# A nanobody against a TIGR03067 domain

An arginine sat on one strand of our target, a positive charge among leucines, valines and isoleucines, and the starting nanobody met it with an aspartate. The target was a TIGR03067 domain-containing protein from a Planctomycetota bacterium. Every structure and outcome here was computed, and no affinity was measured.

The target sequence: MLLLASLLALAAEPISEAGIKELKALEGDWHLERLDAEGQMTLISPNDPANRPVVAIKGTKWKIANNDKPVVVTLIDPSVTPKLIDLDLPNGDGKPNSREGIYRIEGDRLFICIHVGGGKERPAGFEKAGSEQTVQAVLIRRKD

The starting nanobody: EVQLVESGGGLVQAGGSLRLSCVASGINIGYEFMAWYRQPPGNERDWVATIFGDSIVYADSVKGRFTVSRDNAKNTLYLQMNSLEPEDTATYYCWDLYDNIWGQGTLVTVSS

This is the structural model for those sequences.
């Protein structure tokens, strides 16, 4: 069936059934509430939440703010601990810009911790998130 | 190889203005999550402002006085600082999140 094959093709690469369900659960708009980097926690617009950058999650293409190129989810695996997420970050030189990461969900907050800088080293856990060549973004689901 | 080079710092009297530049190479700043930070003498590094796409967010202490902009053709991020106060005295750094790269910093001294 052409329609079924098209749906399976969209779901197949590189997505498990559990990963598909997870992306569906994450769909919607989120605000960037906090950014942890270089051992420092930075609250984003704590007195003006409406001015926080928006992360629009739909499938594997995540639009951050009004950037015309999305972040692309290339791996999401909720079946292991810590849960895994890999992102392909946009850049202008055409080269792959893949970052290995972990995520967790607590209530209406999504914590994403990725490796940054050179090399590819998935963070081992959240204890040192925002340090040791990692950055953690904390998203809060948009109420409006 | 990613590099960020800040410039434009100097000595200025309170109430004055300075424009800082951060010239990037090895990345296209139009697609990056970038920020300005500052480190006052003897203190921790403080966040000043973040830019990603058309989204610019400022720390409360600089809102209305500082403006971030960029020139994609020159691959340069700017920080326009107006109505400077002695408390703005710091070394100012630009930062690129994706590669976790800092510039060397440029010193701004605001005298009373």
């Amino acid at each position: 069936m052409l329609l079924l094959a098209s749906l399976l093709a969209l779901a197949a690469e590189p997505i498990s059934e559990a990963g598909i369900k997870e992306l569906k659960a994450l769909e919607g708009d989120w605000h960037l509430e906090r950014l942890d980097a270089e051992g420092q926690m930075t609250l984003i617009s704590p007195n003006d939440p409406a001015n926080r950058p928006v992360v629009a999650i739909k499938g594997t293409k995540w639009k951050i703010a009004n950037n015309d190129k999305p972040v692309v989810v290339t791996l999401i695996d909720p079946s292991v601990t810590p849960k895994l997420i890999d992102l392909d970050l946009p850049n202008g030189d055409g080269k792959p810009n893949s970052r290995e990461g972990i995520y967790r969900i607590e209530g209406d907050r999504l914590f994403i911790c990725i490796h940054v800088g050179g090399g590819k080293e998935r963070p081992a856990g959240f204890e040192k998130a925002g340090s040791e060549q990692t950055v953690q973004a904390v998203l809060i689901r948009r109420k409006d | 190889e990613v590099q960020l080079v800040e410039s434009g710092g100097g000595l200025v009297q309170a109430g004055g203005s300075l424009r800082l530049s951060c010239v990037a190479s090895g990345i296209n700043i139009g697609y990056e999550f970038m920020a300005w930070y500052r480190q006052p003498p003897g203190n921790e590094r403080d966040w000043v402002a973040t830019i990603f796409g058309d989204s610019i967010v400022y720390a409360d202490s600089v809102k209305g006085r500082f403006t971030v902009s960029r020139d994609n053709a020159k691959n340069t991020l700017y920080l326009q600082m107006n109505s400077l106060e002695p408390e703005d005295t710091a070394t100012y750094y630009c930062w690129d999140l994706y590669d976790n790269i800092w510039g060397q910093g440029t010193l701004v001294t605001v005298s009373s």

We number both chains sequentially, without an antibody scheme. The binder's CDR3 loop began with Asp99 paired to target Arg99, while binder Trp95 and Leu97 rested on target Leu35 and Val135. CDR1 reached the target's loops around Lys69 and Asn91, and CDR2 lay against target Ile44, Pro53 and Ile64.

A script chose the edits, all in the binder. Each candidate was compared with the best design so far, which we call the parent.

## Leu97Tyr + Asp99Leu

With Leu97Tyr + Asp99Leu, the predicted effect was strongly negative. The candidate had no reliable pose, so we can reason only from the parent. Leucine could not replace the salt bridge to target Arg99, and tyrosine may have been too bulky for the patch at target Leu35 and Val135.

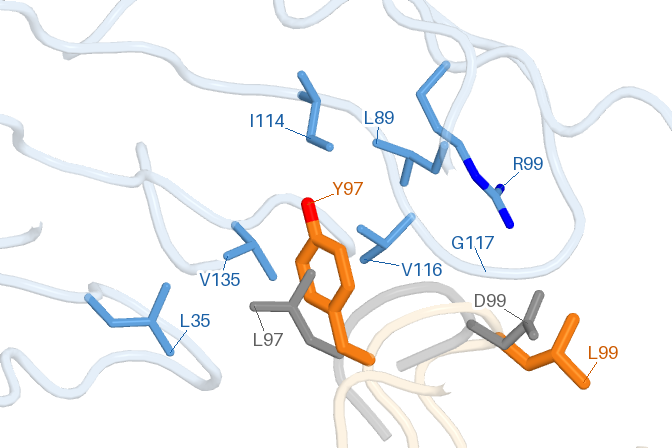
Leu97Tyr + Asp99Leu near target Leu35, Arg99 and Val135, with old side chains in gray, new ones in orange and target residues in blue. Only one of the repeated predictions is pictured each time, with dashes for its possible hydrogen bonds; the text follows the consensus of the predictions, so the two can differ.

## Tyr31Phe + Tyr98Asp

Tyr31Phe + Tyr98Asp was expected to be a much weaker binder, and its placement was uncertain. In the parent, binder Tyr31 lay against target Lys69, Asn91 and Gly92, and binder Tyr98 covered target Leu89. Putting a short, charged side chain beside that leucine was a plausible cost.

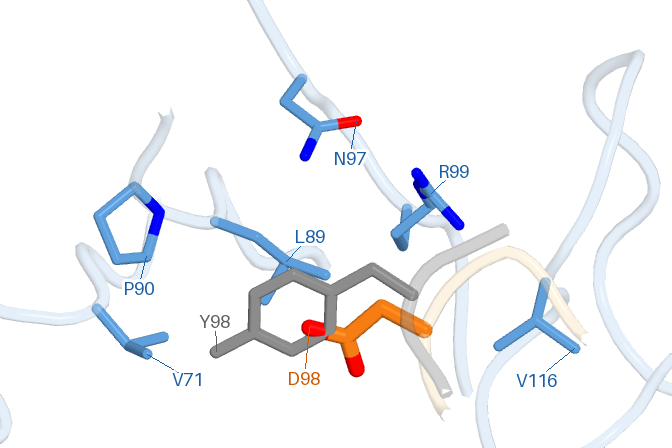
Tyr98Asp, laid onto the parent's pose, near target Leu89, Pro90 and Arg99.

## Tyr31His + Val57Tyr

For Tyr31His + Val57Tyr, the predicted effect was negative. Histidine offered a smaller, more polar ring to the loop at target Asn91, and tyrosine enlarged a side chain that had rested on target Ile44 and Pro53. With no trustworthy pose, we could not say which mattered.

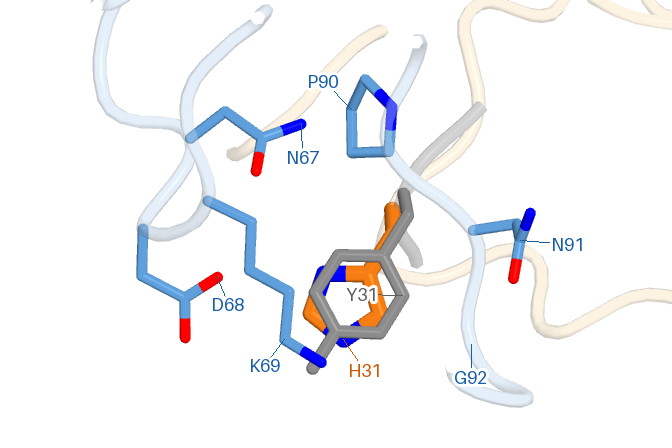
Tyr31His beside target Lys69, Asn91 and Gly92.

## Tyr31Phe + Phe52Leu

Tyr31Phe + Phe52Leu left predicted binding essentially unchanged. Binder Phe31 kept the tyrosine's contacts and added target Pro90. Binder Leu52 gave up target Ile64 and Asn67 and only grazed target Leu32, Pro53 and Ala65, while binder Lys63 gained a salt bridge to target Asp48. Gains and losses may have cancelled, and the starting design remained the parent.

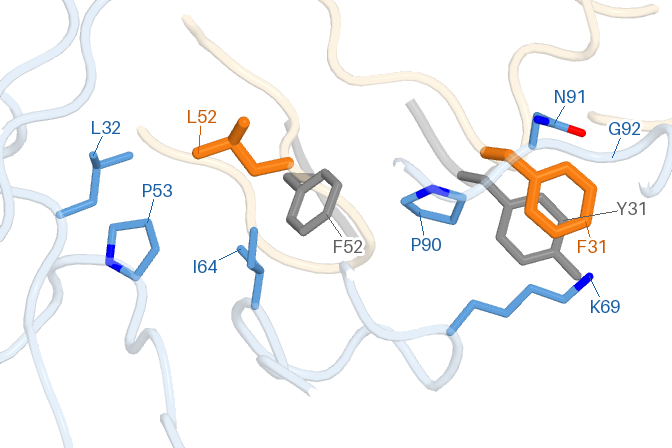
Tyr31Phe + Phe52Leu with target Leu32, Ile64, Lys69 and Pro90.

## Gly30Glu + Leu97Met

Gly30Glu + Leu97Met was expected to be a stronger binder, and it became the parent. The contacts did little to explain why. Binder Glu30 found no steady partner, and Met97 touched the same target Leu35 and Val135 as the leucine had. Flexible methionine may have settled better there, but the two edits were never separated.

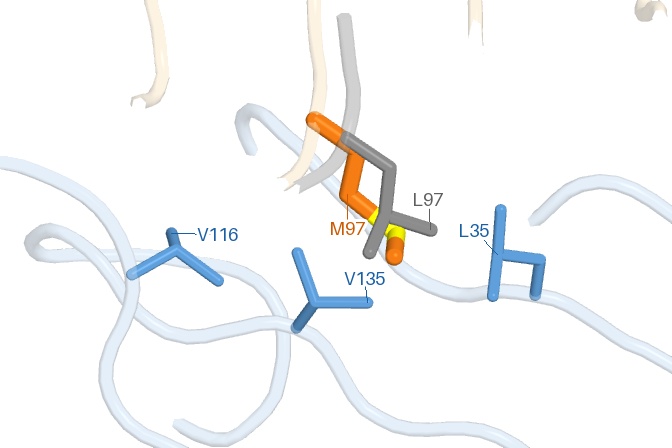
Leu97Met with target Leu35, Val116 and Val135.

## Asp99Gly + Asn100Met

The predicted effect of Asp99Gly + Asn100Met was large and negative, and no dependable pose emerged. Glycine removed the charge facing target Arg99. Methionine replaced an amide that had hydrogen-bonded to target Glu38 and rested on target Val116. Losing these neighboring polar anchors probably unsettled CDR3.

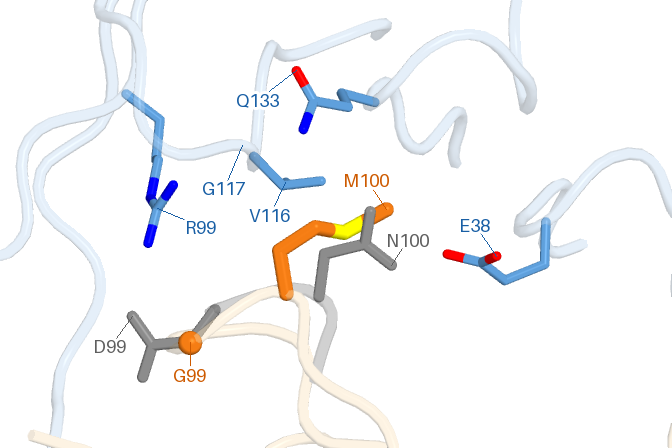
Asp99Gly + Asn100Met near target Glu38, Arg99 and Val116.

## Gly53Gln + Val57Thr

Gly53Gln + Val57Thr gave what was expected to be a weaker binder. Binder Gln53 hydrogen-bonded to target Asn67, but the glycine's backbone had already done so. Binder Thr57 merely brushed target Ile44, where valine had packed, and binder Phe52 lost target Ala65. Looser CDR2 packing was a possible cause.

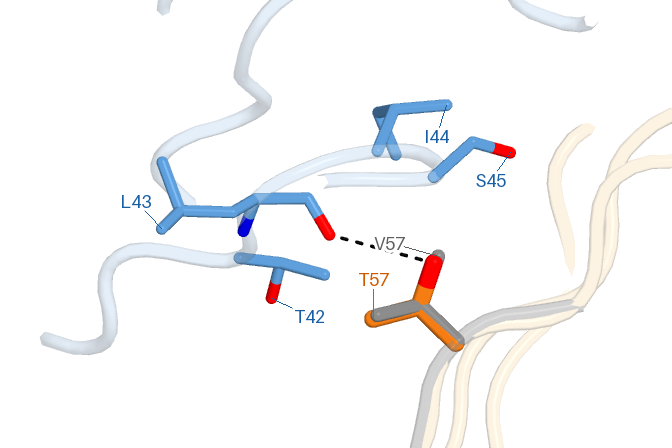
Val57Thr near target Ile44 and Ser45, with the parent laid onto the new pose.

## Val57Gln + Tyr98Trp

For Val57Gln + Tyr98Trp, the predicted effect was positive, and both edits were carried forward. The longer binder Gln57 lay along target Ile44 and Pro53 and hydrogen-bonded to the backbone of target Asn51. Binder Trp98 kept target Leu89 and the backbone hydrogen bond to target Arg99, though the one to target Gly117 went.

Binder Phe52 also lost target Pro53 and Ala65. Glutamine's reach or tryptophan's broader ring may have outweighed those losses.

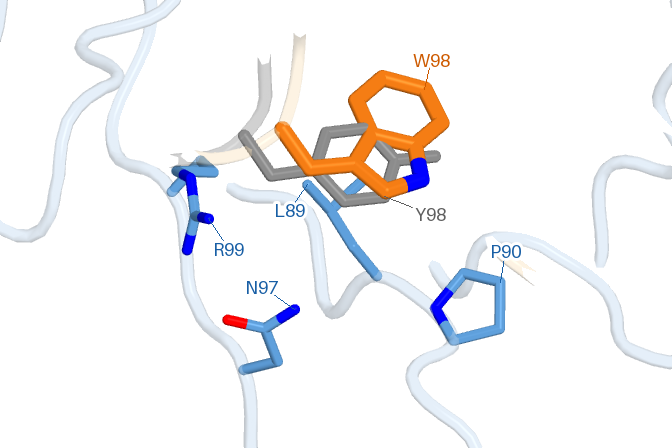
Tyr98Trp with target Leu89, Pro90 and Arg99.

## Tyr31Phe + Asn100Tyr

Tyr31Phe + Asn100Tyr was expected to be a far weaker binder. Binder Tyr100 kept a hydrogen bond to target Glu38 and spread onto target Val135, but lost the hydrogen bond to target Gln133. Binder Phe31 let go of target Pro90 and Asn91. Since Phe31 had appeared in a neutral pair, suspicion fell more on the bulk at position 100.

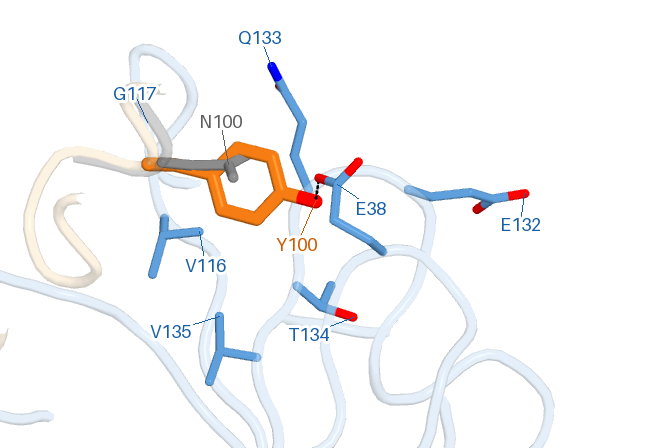
Asn100Tyr among target Glu38, Val116, Gln133 and Val135.

## Asn28Ala + Phe33Leu

Asn28Ala + Phe33Leu had a negative predicted effect. Binder residue 28 hardly met the target before or after. Binder Phe33, however, had spanned target Leu32 and Leu35, and leucine reached only Leu35. Binder Trp98 gained target Ile114 while Trp95 lost target Val135. The smaller side chain probably left the hydrophobic strands less well covered.

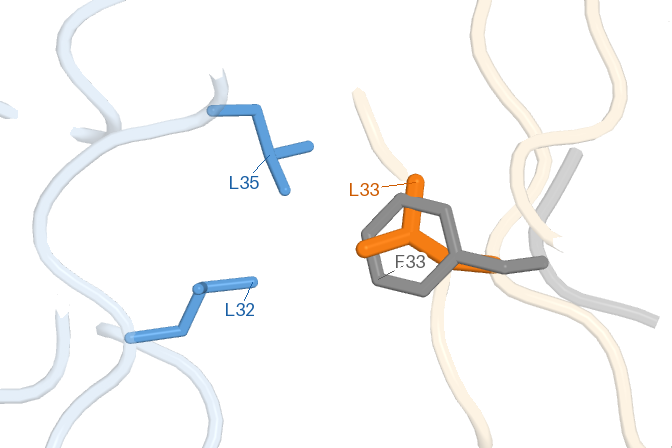
Phe33Leu with target Leu32 and Leu35.

## Phe52Ile + Gly53Thr

With Phe52Ile + Gly53Thr, we had a candidate expected to be a much stronger binder, and a new parent. The pose shifted. Binder Ile52 sat on target Leu32 and Leu35, whereas phenylalanine had faced target Ile64 and Asn67, and binder Thr53 settled against target Ala65. In CDR1, Ile27 and the Asn28 backbone engaged target Asn91.

In exchange, binder Arg45 lost its hydrogen bond to target Gln40, Gln57 left target Asn51 and Pro53, and Glu30 approached the like charge of target Asp68. Leucine at 52 had only grazed this region, so isoleucine's branching, the threonine, or both may have allowed the closer fit.

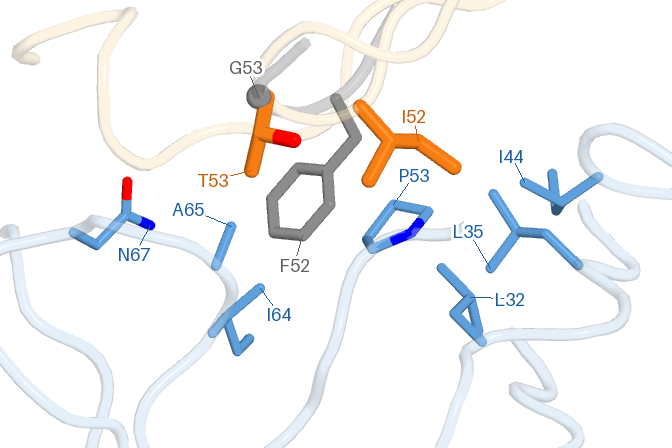
Phe52Ile + Gly53Thr with target Leu32, Leu35 and Ala65, the previous parent laid onto the new pose.

## Ser55Pro + Met97Phe

The predicted effect of Ser55Pro + Met97Phe was sharply negative. Binder Pro55 touched target Asn51 in place of Pro53, and Phe97 extended past target Leu35 and Val135 to Gln136 and Ala137. The pose moved, and binder Ile27 and Asn28 left target Asn91. The ring may have pushed the binder out of position, although proline could also have distorted CDR2.

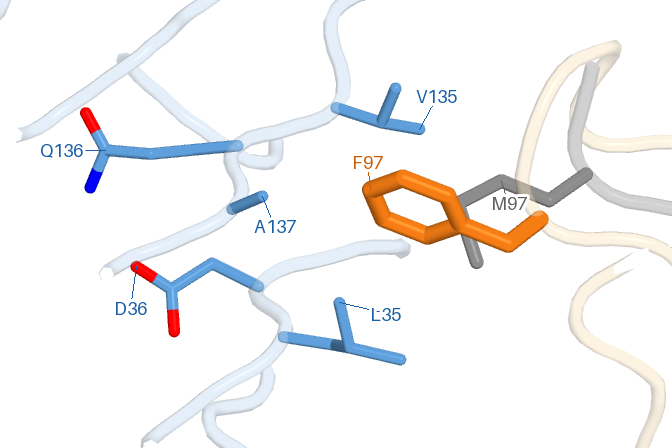
Met97Phe with target Leu35, Val135, Gln136 and Ala137.

## Tyr31Phe + Ser55Tyr

Tyr31Phe + Ser55Tyr was expected to be a weaker binder. Binder Tyr55 added packing on target Ile44, Ser45 and Asn51, plus a hydrogen bond to the Ser45 backbone. But in this parent binder Tyr31 hydrogen-bonded to target Asp68, which phenylalanine could not do, and binder Ile27 and Asn28 again lost target Asn91. The CDR2 gains apparently failed to compensate.

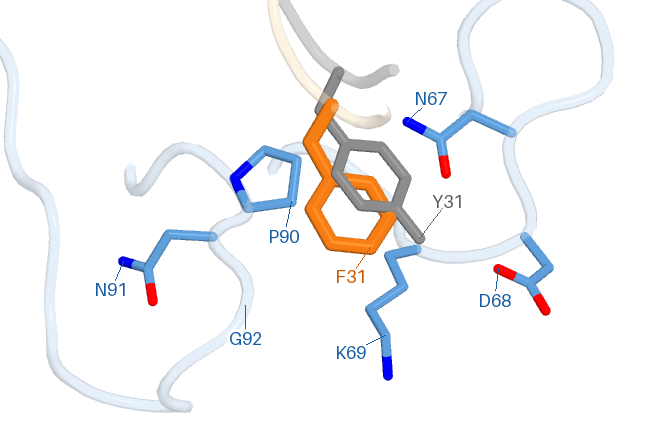
Tyr31Phe near target Asp68, Lys69 and Asn91.

## Glu30Thr + Tyr31Arg

For Glu30Thr + Tyr31Arg, the predicted effect was heavily negative. Threonine removed the like charge near target Asp68, and binder Arg31 formed a salt bridge with that residue. Yet the arginine also approached positive target Lys69 and lost the ring's packing, while binder Ile27, Asn28 and Glu32 released target Asn91. This loop of mixed charge seemed better suited to a neutral ring.

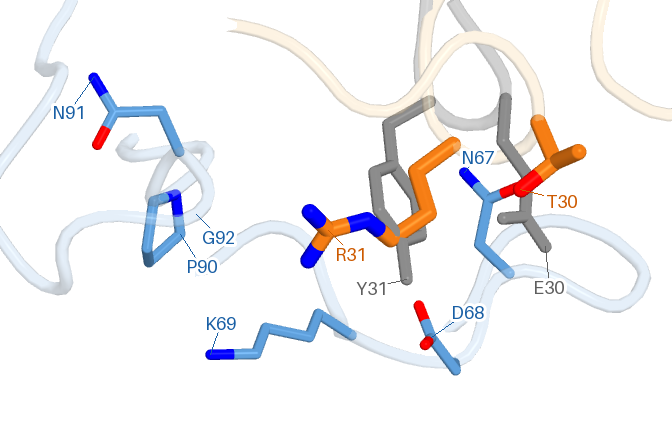
Glu30Thr + Tyr31Arg beside target Asn67, Asp68 and Lys69.

## Tyr31Pro + Ser55Asn

A much weaker binder was expected from Tyr31Pro + Ser55Asn. Binder Asn55 rested on target Pro53 as serine had. Binder Pro31, though, kept only a glancing contact with target Asn67, losing target Asp68, Lys69 and Pro90, and binder Ile27 and Asn28 slipped from target Asn91. The missing tyrosine was the likelier cause.

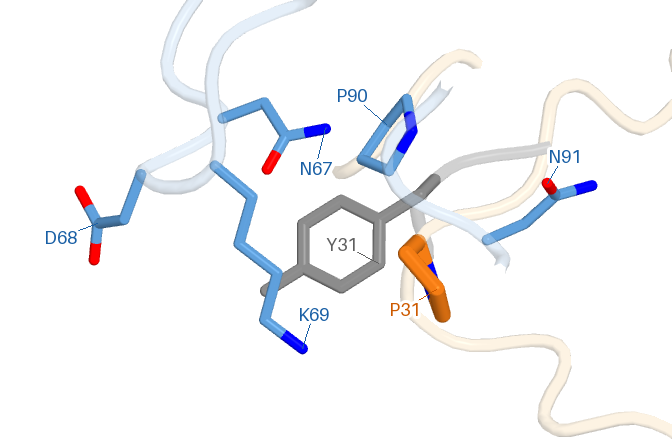
Tyr31Pro near target Asn67, Asp68, Lys69 and Pro90.

## Trp98Thr + Asp99His

Trp98Thr + Asp99His had a large negative predicted effect. Binder Thr98 kept target Leu89 and the backbone hydrogen bonds to target Arg99 and Gly117, but could not reach target Ile114. Binder His99 formed no salt bridge, and the hold of Ile27 and Asn28 on target Asn91 went too. Backbone bonds apparently could not make up for the lost ring and charge.

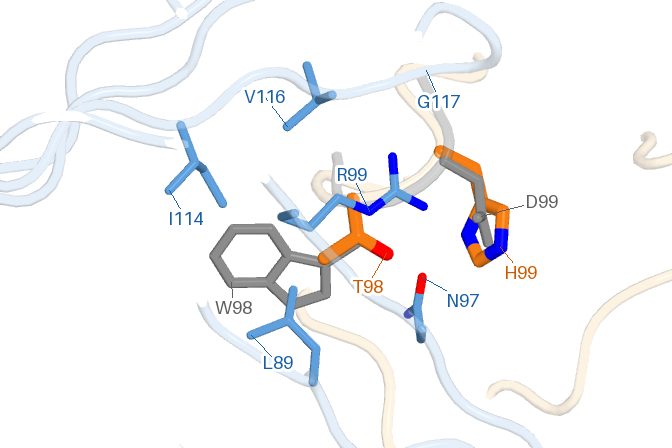
Trp98Thr + Asp99His with target Leu89, Arg99, Ile114 and Gly117.

## Trp98Tyr + Asn100Gln

Trp98Tyr + Asn100Gln was expected to be a far weaker binder. Binder Tyr98 kept its backbone bonds and target Leu89, but traded target Ile114 for Asn91, which binder Ile27 and Asn28 lost. Binder Gln100 retained target Val116 and added Gly117. Tryptophan may have suited this pose better, though these modest contact changes did not fully explain so large a drop.

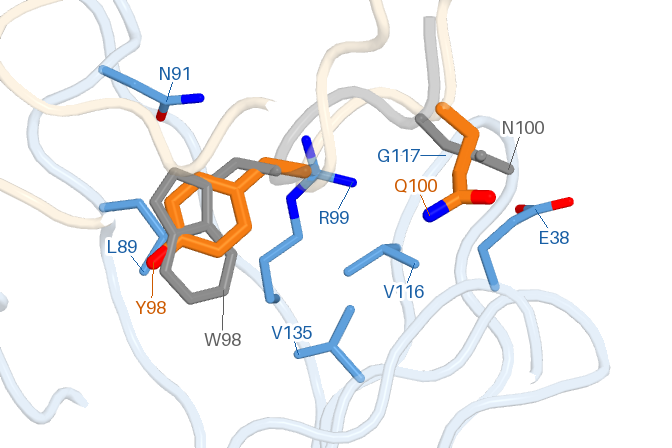
Trp98Tyr + Asn100Gln with target Leu89, Asn91, Arg99 and Val116.

## The final design

The best design combined Gly30Glu + Phe52Ile + Gly53Thr + Val57Gln + Leu97Met + Tyr98Trp. It was expected to be a much stronger binder than the start, and its interface was modelled with confidence.

Its sequence: EVQLVESGGGLVQAGGSLRLSCVASGINIEYEFMAWYRQPPGNERDWVATIITDSIQYADSVKGRFTVSRDNAKNTLYLQMNSLEPEDTATYYCWDMWDNIWGQGTLVTVSS

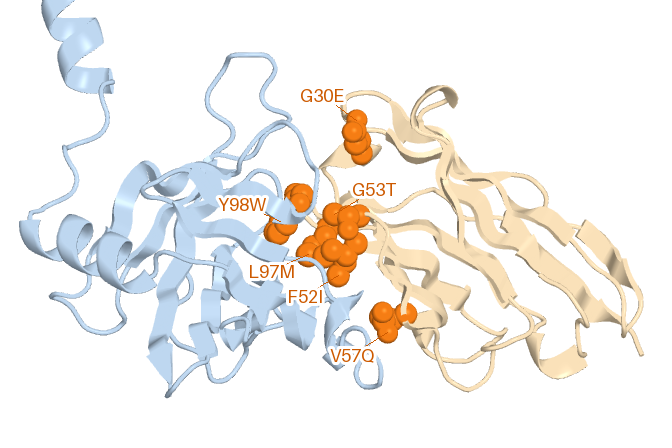
The final complex, with the target in pale blue, the binder in pale orange and side chains that differ from the start as orange spheres.

## What the predictions favored

Because every candidate carried a pair of edits, preferences at single positions remained inferences. Over target Leu32, Leu35 and Val135, the predictions favored hydrophobic side chains of the right shape: binder Phe33, Ile52 and Met97. Both candidates with an aromatic ring at 97 fared much worse.

Around target Arg99, they favored binder Asp99 for the salt bridge, flanked by Trp98 over target Leu89 and Ile114 and the compact Asn100 against target Val116. Every candidate that replaced Asp99 or Asn100 was predicted to be far weaker.

At the edges, they favored binder Thr53 on target Ala65 and the long, polar Gln57 along target Ile44. Binder position 31 suited an aromatic ring, with tyrosine's hydroxyl reaching target Asp68 in the final pose. The changes to avoid were those that removed the charge at 99, shrank the ring at 98, put arginine or proline at 31, or pulled binder Ile27 and Asn28 away from target Asn91, even when they added contacts elsewhere.